Nanobody design against an HPr family phosphocarrier protein

The target is an HPr family phosphocarrier protein from Lentisphaerota, possibly one domain of a longer chain. The site centers on a short, largely hydrophobic helix and its flanking loops.

Target sequence: MVAKKVVIKNRAGIHCRPSSAIMAEVDKFPDVSFELRAESGTASMHSILELLALGLQQGDEATLQATGKNEAEAIEIIAAAFEREYDFPPQN

Starting nanobody: EVQLVESGGGLVRAGGSLRLSCAASLRTSDLRTNAYGWFRQDPGKEREFVAAILWSGGHTSYPDSVKGRFTISKDNARNAVYLQMNNLKPEDTAVYYCAVSVKGNGSSYVKDYWGQGTQVTVSS

Predicted starting complex, target first:
Amino acid sequence: MVAKKVVIKNRAGIHCRPSSAIMAEVDKFPDVSFELRAESGTASMHSILELLALGLQQGDEATLQATGKNEAEAIEIIAAAFEREYDFPPQN
Amino acid sequence: EVQLVESGGGLVRAGGSLRLSCAASLRTSDLRTNAYGWFRQDPGKEREFVAAILWSGGHTSYPDSVKGRFTISKDNARNAVYLQMNNLKPEDTAVYYCAVSVKGNGSSYVKDYWGQGTQVTVSS
């Protein structure tokens, strides 16, 4: 198991669209289990409901935990996904 | 293994209130609920998060579009959750889905279950 702190960068927080994008990245690591620990509670990264229930907003901190094959590589990729911007001024 | 029963939808005028209910049945004692939530969807649109509550500790989360107007609450004895919707607007019109996350004892395995949906229609 490895753990890494993440800080939410997305201006609208972790709502449905960022959550789905992050979970799509998680699905690329079927041999790795991910959990997210925040002040509000702990969520499985394999449940969109639990992830949304944390209520993560821009600037919030959480601890990402990864357990499995290649966990060290996987955690870096998923942590980057958490710190990505998803909500941007309208694009054409 | 998990059954969700939703009720309380209907037609209401703008400014009105509705209370949705959702009861979960777990068929074995090896399963426990971890979170409950409500989502909504109009035809042809993406499903939208509405409210969630973490079972342990009772932390609640809402998007800005409903914050201050909608309240999720739980009833531990009945293994049920409610969504109180106040000051309803026409844009709140949607099919509302109850959801529950369920975890096995001592397991990291978590699965989400979804209800059939209940229609809420808000007329101007």
């Amino acid at each position: 198991m490895v753990a890494k702190k993440v800080v939410i960068k997305n201006r609208a927080g972790i709502h449905c669209r960022p959550s789905s994008a992050i979970m799509a990245e998680v699905d690329k690591f079927p041999d790795v289990s991910f959990e997210l620990r925040a002040e509000s509670g702990t969520a499985s990264m394999h449940s969109i409901l639990e992830l949304l229930a944390l209520g993560l907003q821009q600037g919030d901190e959480a601890t990402l935990q990864a357990t499995g094959k290649n966990e060290a590589e996987a955690i870096e990729i998923i942590a980057a996904a958490f710190e990505r911007e998803y909500d941007f001024p309208p694009q054409n | 293994e998990v059954q969700l029963v939703e009720s309380g939808g209907g037609l209401v005028r703008a400014g009105g209130s509705l209370r949705l209910s959702c009861a979960a049945s777990l068929r074995t004692s090896d399963l426990r609920t971890n979170a409950y939530g409500w989502f909504r969807q109009d035809p042809g649109k993406e499903r939208e998060f509405v409210a969630a509550i973490l079972w342990s500790g009772g932390h609640t989360s809402y998007p800005d579009s409903v914050k201050g107007r909608f309240t999720i609450s739980k009833d531990n004895a009945r293994n049920a959750v409610y969504l109180q919707m106040n000051n309803l607007k026409p844009e709140d019109t949607a099919v509302y889905y109850c959801a529950v996350s369920v975890k096995g004892n001592g397991s990291s395995y978590v699965k989400d279950y979804w209800g059939q949906g209940t229609q809420v229609t808000v007329s101007s």

Numbering runs sequentially along each chain, not by an antibody scheme, and mutations are always in the binder. Every structure and effect described here is computed, and none has been confirmed by experiment.

Initially, binder A35, F39, F49, A52 and L54 cover target L49, L52 and A53, with hydrogen bonds to target S47 and E50 alongside. Each variant is built on and compared with the working design, the best so far.

The first variant changes A to W at position 52, H to N at 59, S to F at 61 and D to Y at 112. Predicted binding is greatly reduced, and no reliable complex emerges. Binder A52 and S61 sat against target A53, and D112 hydrogen-bonded to target S47 and the I48 backbone. Aromatic rings may crowd these close contacts.

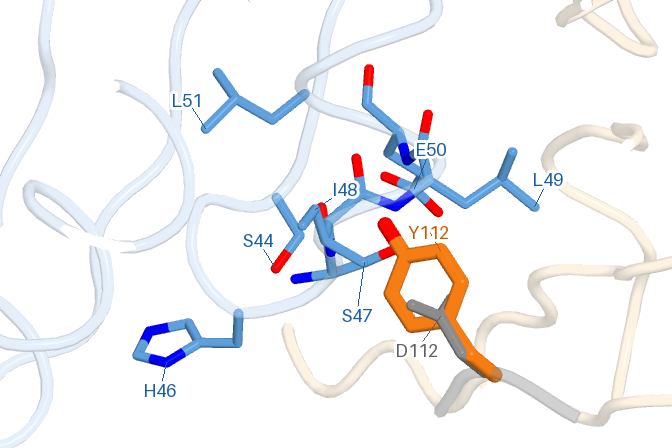
D to Y at position 112, overlaid on the earlier pose near target S47 and I48, with the old side chain gray, the new one orange and target residues blue. The close-ups each come from a single predicted structure, whose polar contacts are dashed; the description keeps to bonds found in a majority of the models.

The next variant changes N to A at position 34 and G to N at 57. Predicted affinity rises, and both mutations are kept. Binder A34 still touches target E50 without the former hydrogen bond, while N57 bonds to the backbone of target S40, where glycine made no lasting contact. Binder S101 also gains a bond to target S47, so the benefit may be distributed.

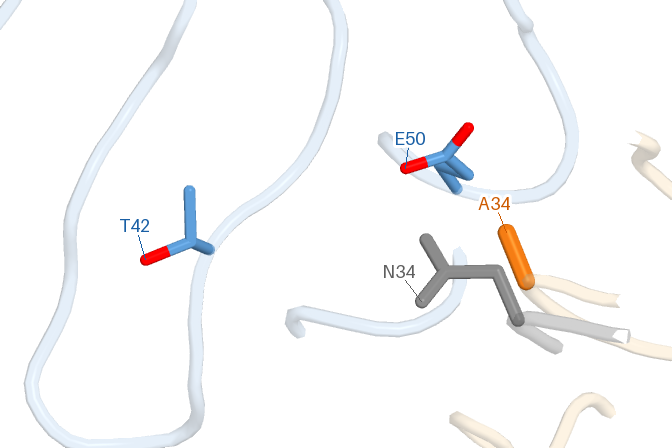
N to A at position 34, beside target T42 and E50.

H to S at position 59, S to D at 101, G to R at 104 and D to H at 112 come next. Predicted binding is improved, and this becomes the working design. Binder S59 adds a hydrogen bond to the target S40 backbone. D101 gives up serine's bond to target E50, keeps the one to S47 and engages the I48 and L49 backbone, while H112 leaves that polar site to rest on target L49. A carboxylate suits the exposed amides at the start of a helix, and position 101 may present it better. Binder R104 makes no stable contact.

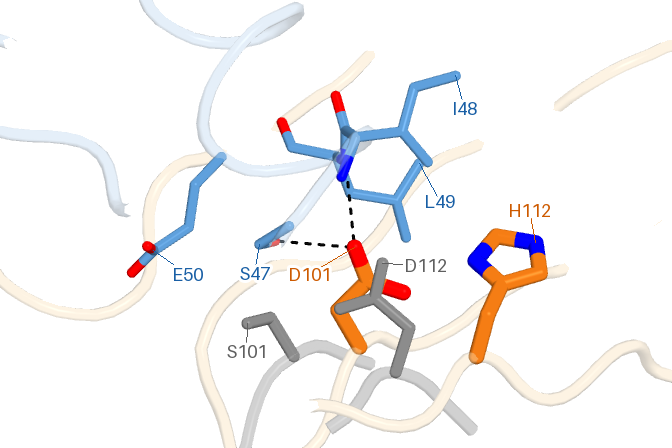
S to D at position 101 and D to H at 112, with target S47 through E50.

Another variant combines L to N at position 54, Y to R at 109 and V to A at 110. It is inferior by the score. Binder N54 exchanges leucine's contacts with target G41 and E50 for a bond to the T42 backbone, and binder N57 loses its bond to target S40. Previously unengaged, position 109 now touches target H46, to which binder A110 forms a backbone hydrogen bond.

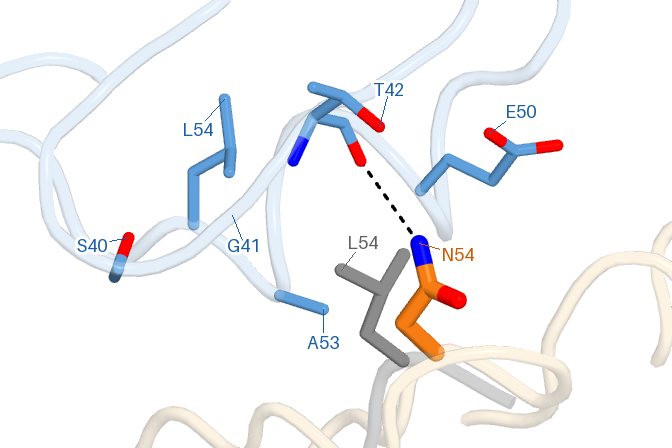
L to N at position 54, among target G41, T42 and E50.

With only L to N at position 54 and Y to R at 109, predicted affinity falls. Binder N54 again bonds to target T42, and N57 and S59 lose the same hold on target S40 as before. Since binder R109 has no persistent contact here, the asparagine is the likelier liability, perhaps by displacing CDR2.

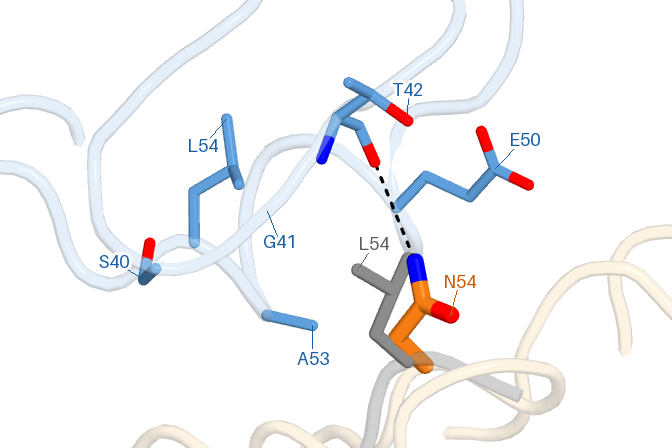
L to N at position 54, near target S40 and T42.

K to P at position 103 is then combined with Y to R at 109 and V to A at 110. The set is computed to be favorable and is carried forward. Binder P103 forfeits lysine's salt bridge with target E50, but R109 now lies along target M23 and forms a salt bridge with D27. Binder A110 bonds to target H46 backbone to backbone, and S107 gains contacts with target P30, S33 and H46. Proline may shape CDR3 for this reach, although retaining binder L54 also distinguishes this variant from the previous two.

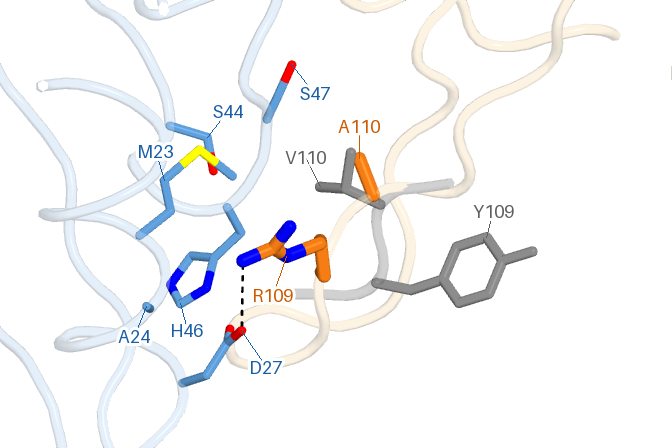
V to A at position 110 and Y to R at 109, with target M23, D27 and H46.

The next mutations are A to R at position 35, L to D at 54, D to V at 101 and S to Q at 107. Predicted affinity falls sharply, with no dependable placement of the binder. Valine cannot reproduce the hydrogen bonds of binder D101, arginine may not fit where alanine met target L49, and aspartate would put a like charge beside target E50.

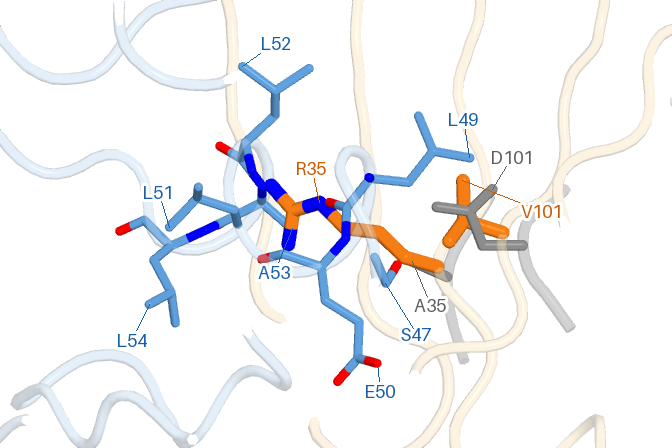
D to V at position 101 and A to R at 35, overlaid on the earlier pose near target S47, L49 and E50.

A further variant changes T to S at position 28, S to L at 59, S to Y at 107 and S to P at 108. Predicted binding is reduced. Binder L59 touches target S40, A53 and L54 but loses serine's hydrogen bond, and Y107 abandons target P30, S33 and H46. Binder P108 leans more on target H46, while position 28 stays uninvolved. The added nonpolar contact apparently does not repay the lost bonds.

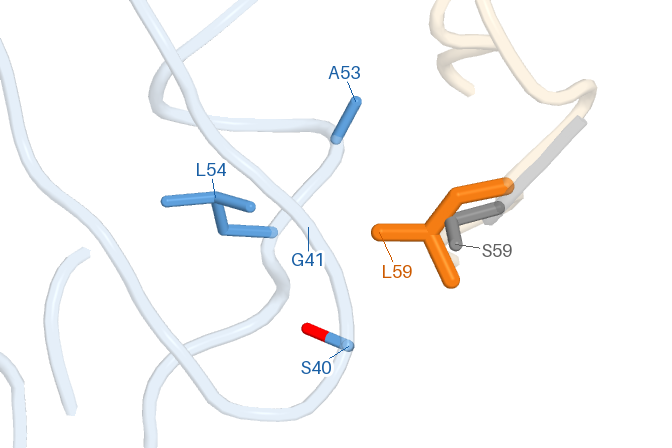
S to L at position 59, with target S40, A53 and L54.

G to E at position 37, L to H at 54 and S to K at 107 are computed to be strongly unfavorable. The complex cannot be modelled with confidence. Binder G37 only grazed target L49, and glutamate there may bury a charge. The other mutations replace side chains that touched target E50 and S33.

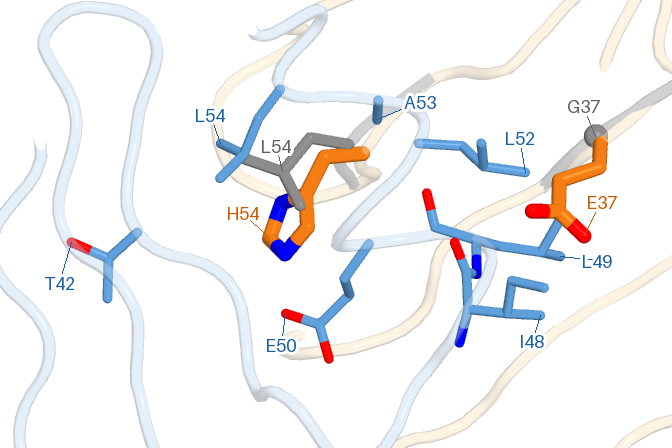
L to H at position 54 and G to E at 37, overlaid on the earlier pose near target L49 and E50.

With A to N at position 34, S to F at 59 and H to N at 112, the variant is far inferior by the score. Binder N34 recovers its hydrogen bond to target E50, but F59 touches target S40 without bonding, and N112 nearly loses contact with target L49. Those losses may outweigh the restored bond.

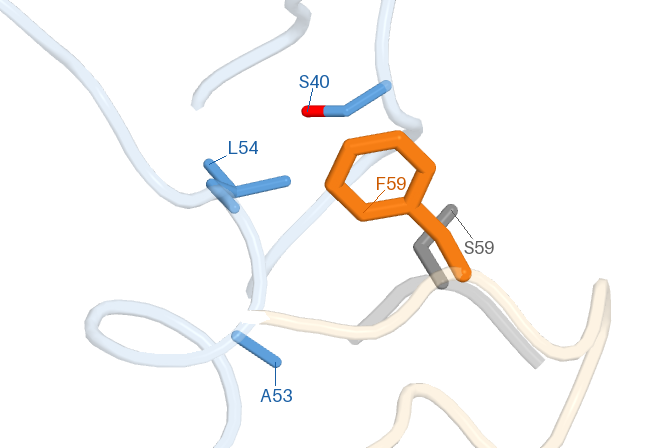
S to F at position 59, beside target S40 and A53.

The following variant changes A to F at position 35, S to K at 61 and S to N at 108. Predicted binding is heavily reduced, and the binder's position becomes uncertain. Binder A35 fitted against target L49 and E50, and S61 bonded to the target L52 backbone, whereas S108 was peripheral. Crowding at the first two positions is a plausible cause.

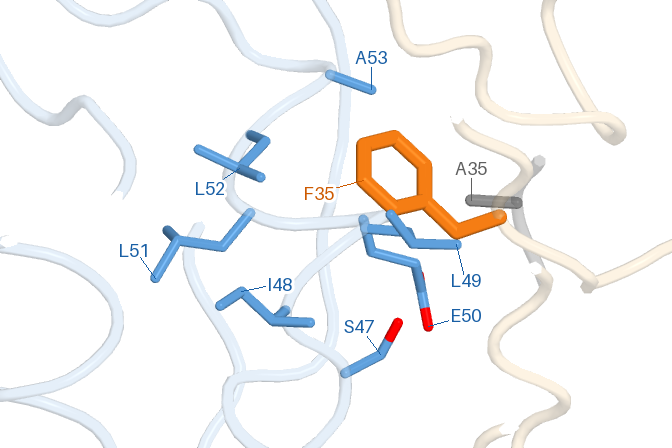
A to F at position 35, overlaid on the earlier pose near target L49 and E50.

I to L at position 53, T to I at 60, G to R at 106 and R to Y at 109 follow. Predicted affinity falls steeply. Binder Y109 rests on target H46 in place of arginine's M23 contact and D27 salt bridge, and S107 lets go of target P30 and S33. Binder R106 finds no partner, and positions 53 and 60 remain marginal, which points to a loosened CDR3.

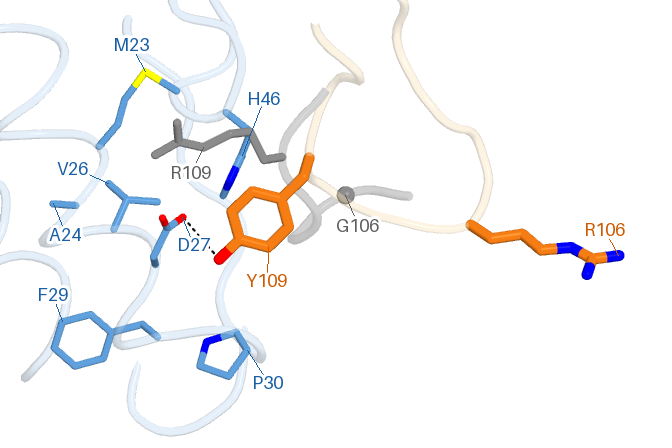
R to Y at position 109 and G to R at 106, with target M23, D27, P30 and H46.

Changing Y to G at position 36, S to Y at 59 and R to I at 109 is computed to be highly unfavorable. Binder I109 keeps contact with target M23 but cannot pair with D27, suggesting that hydrophobic contact alone is insufficient. Binder Y59 also loses the bond to target S40, and G36, though still marginal to the interface, may destabilize the fold.

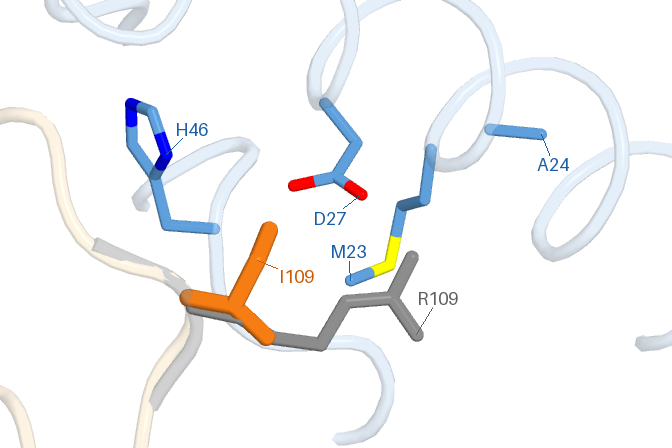
R to I at position 109, near target M23, D27 and H46.

The next set is A to V at position 34, Y to F at 36, I to V at 53 and L to F at 54. Predicted binding is markedly reduced. Binder F54 adds target A53 to its E50 contact, V34 only brushes target E50, and positions 36 and 53 stay peripheral. Binder S107 loses all its contacts, a distant effect that these local changes do not explain.

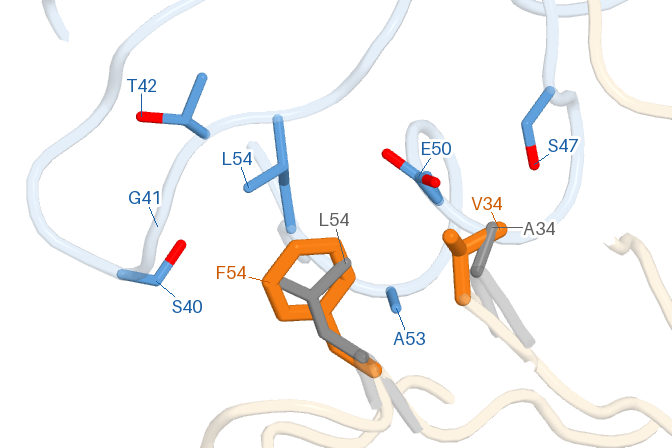
L to F at position 54 and A to V at 34, with target E50 and A53.

Another variant carries Y to F at position 36, L to F at 54, A to V at 99 and A to V at 110. It is much inferior by the score. Binder F54 again reaches target A53 and V99 presses closer to target L49, but V110 lacks the backbone bond to target H46. The binder shifts, separating A34 and A35 from target E50 and A52 from target L52, possibly because of the added bulk.

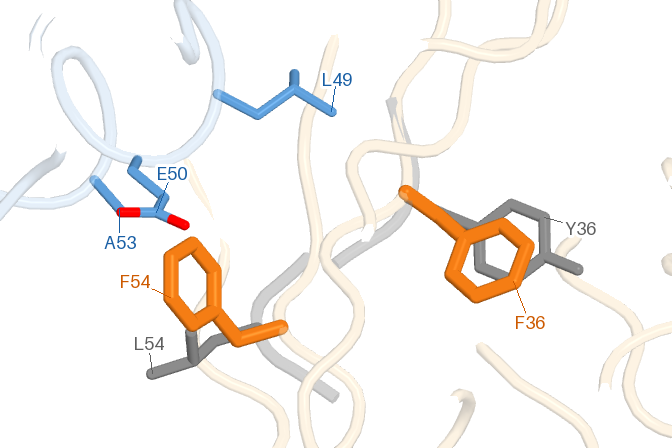
L to F at position 54 and Y to F at 36, with the old binder overlaid on the new pose beside target L49, E50 and A53.

With G to L at position 37, N to F at 57, S to D at 61 and G to L at 106, predicted affinity falls substantially. No trustworthy complex is obtained. Phenylalanine lacks the amide with which binder N57 bonded to target S40, and aspartate cannot donate a hydrogen bond to the target L52 backbone as serine could. Leucines may also crowd the glycine positions near target L49 and H46.

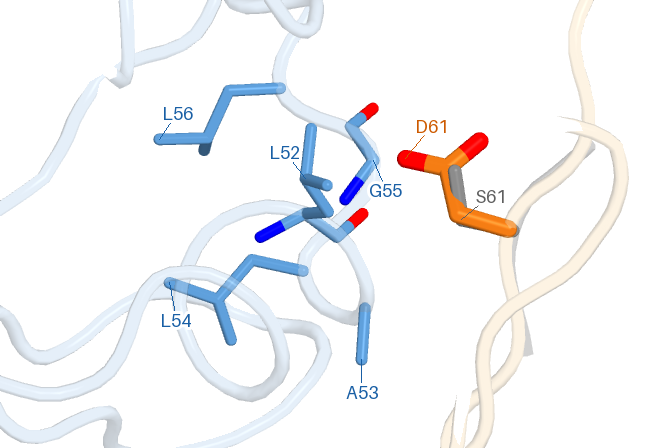
S to D at position 61, overlaid on the earlier pose near target L52 and A53.

The best design overall is the working design reached in the sixth variant, with binder mutations to A34, N57, S59, D101, P103, R104, R109, A110 and H112. Its interface is confidently modelled, and its predicted binding is greatly improved over the start.

Final sequence: EVQLVESGGGLVRAGGSLRLSCAASLRTSDLRTAAYGWFRQDPGKEREFVAAILWSNGSTSYPDSVKGRFTISKDNARNAVYLQMNNLKPEDTAVYYCAVDVPRNGSSRAKHYWGQGTQVTVSS

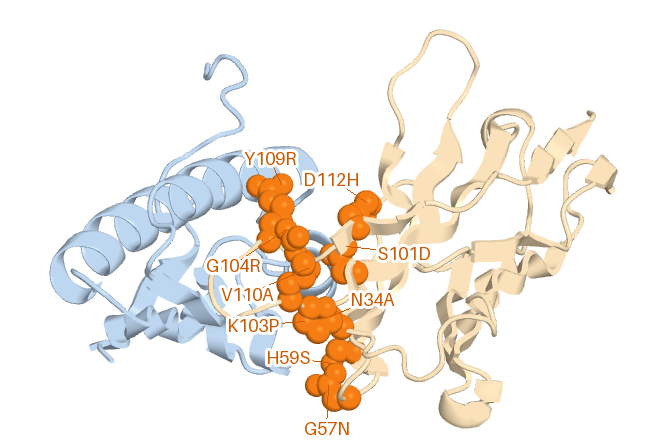
The final complex, with the target pale blue, the binder pale orange and side chains that differ from the start as orange spheres.

Because mutations came in groups, individual preferences remain inferences. The predictions favor a close fit over target L49, E50, L52 and A53, using small binder residues at 34, 35, 37 and 52, leucine at 54, histidine at 112 and the framework phenylalanines at 39 and 49. Around this core they favor compact polar groups that bond to target backbone: binder N57 and S59 to S40, S61 to L52, D101 to I48 and L49, and S107 to P30. At the edge, they favor binder R109 pairing with target D27, accompanied by P103 and A110.

The predictions argue against bulk or charge at binder positions 35, 37 and 61, large side chains at 59 and 107, and replacing L54 or R109. Direct polar bonds to target E50 appear dispensable, since every step forward in the predictions gives one up.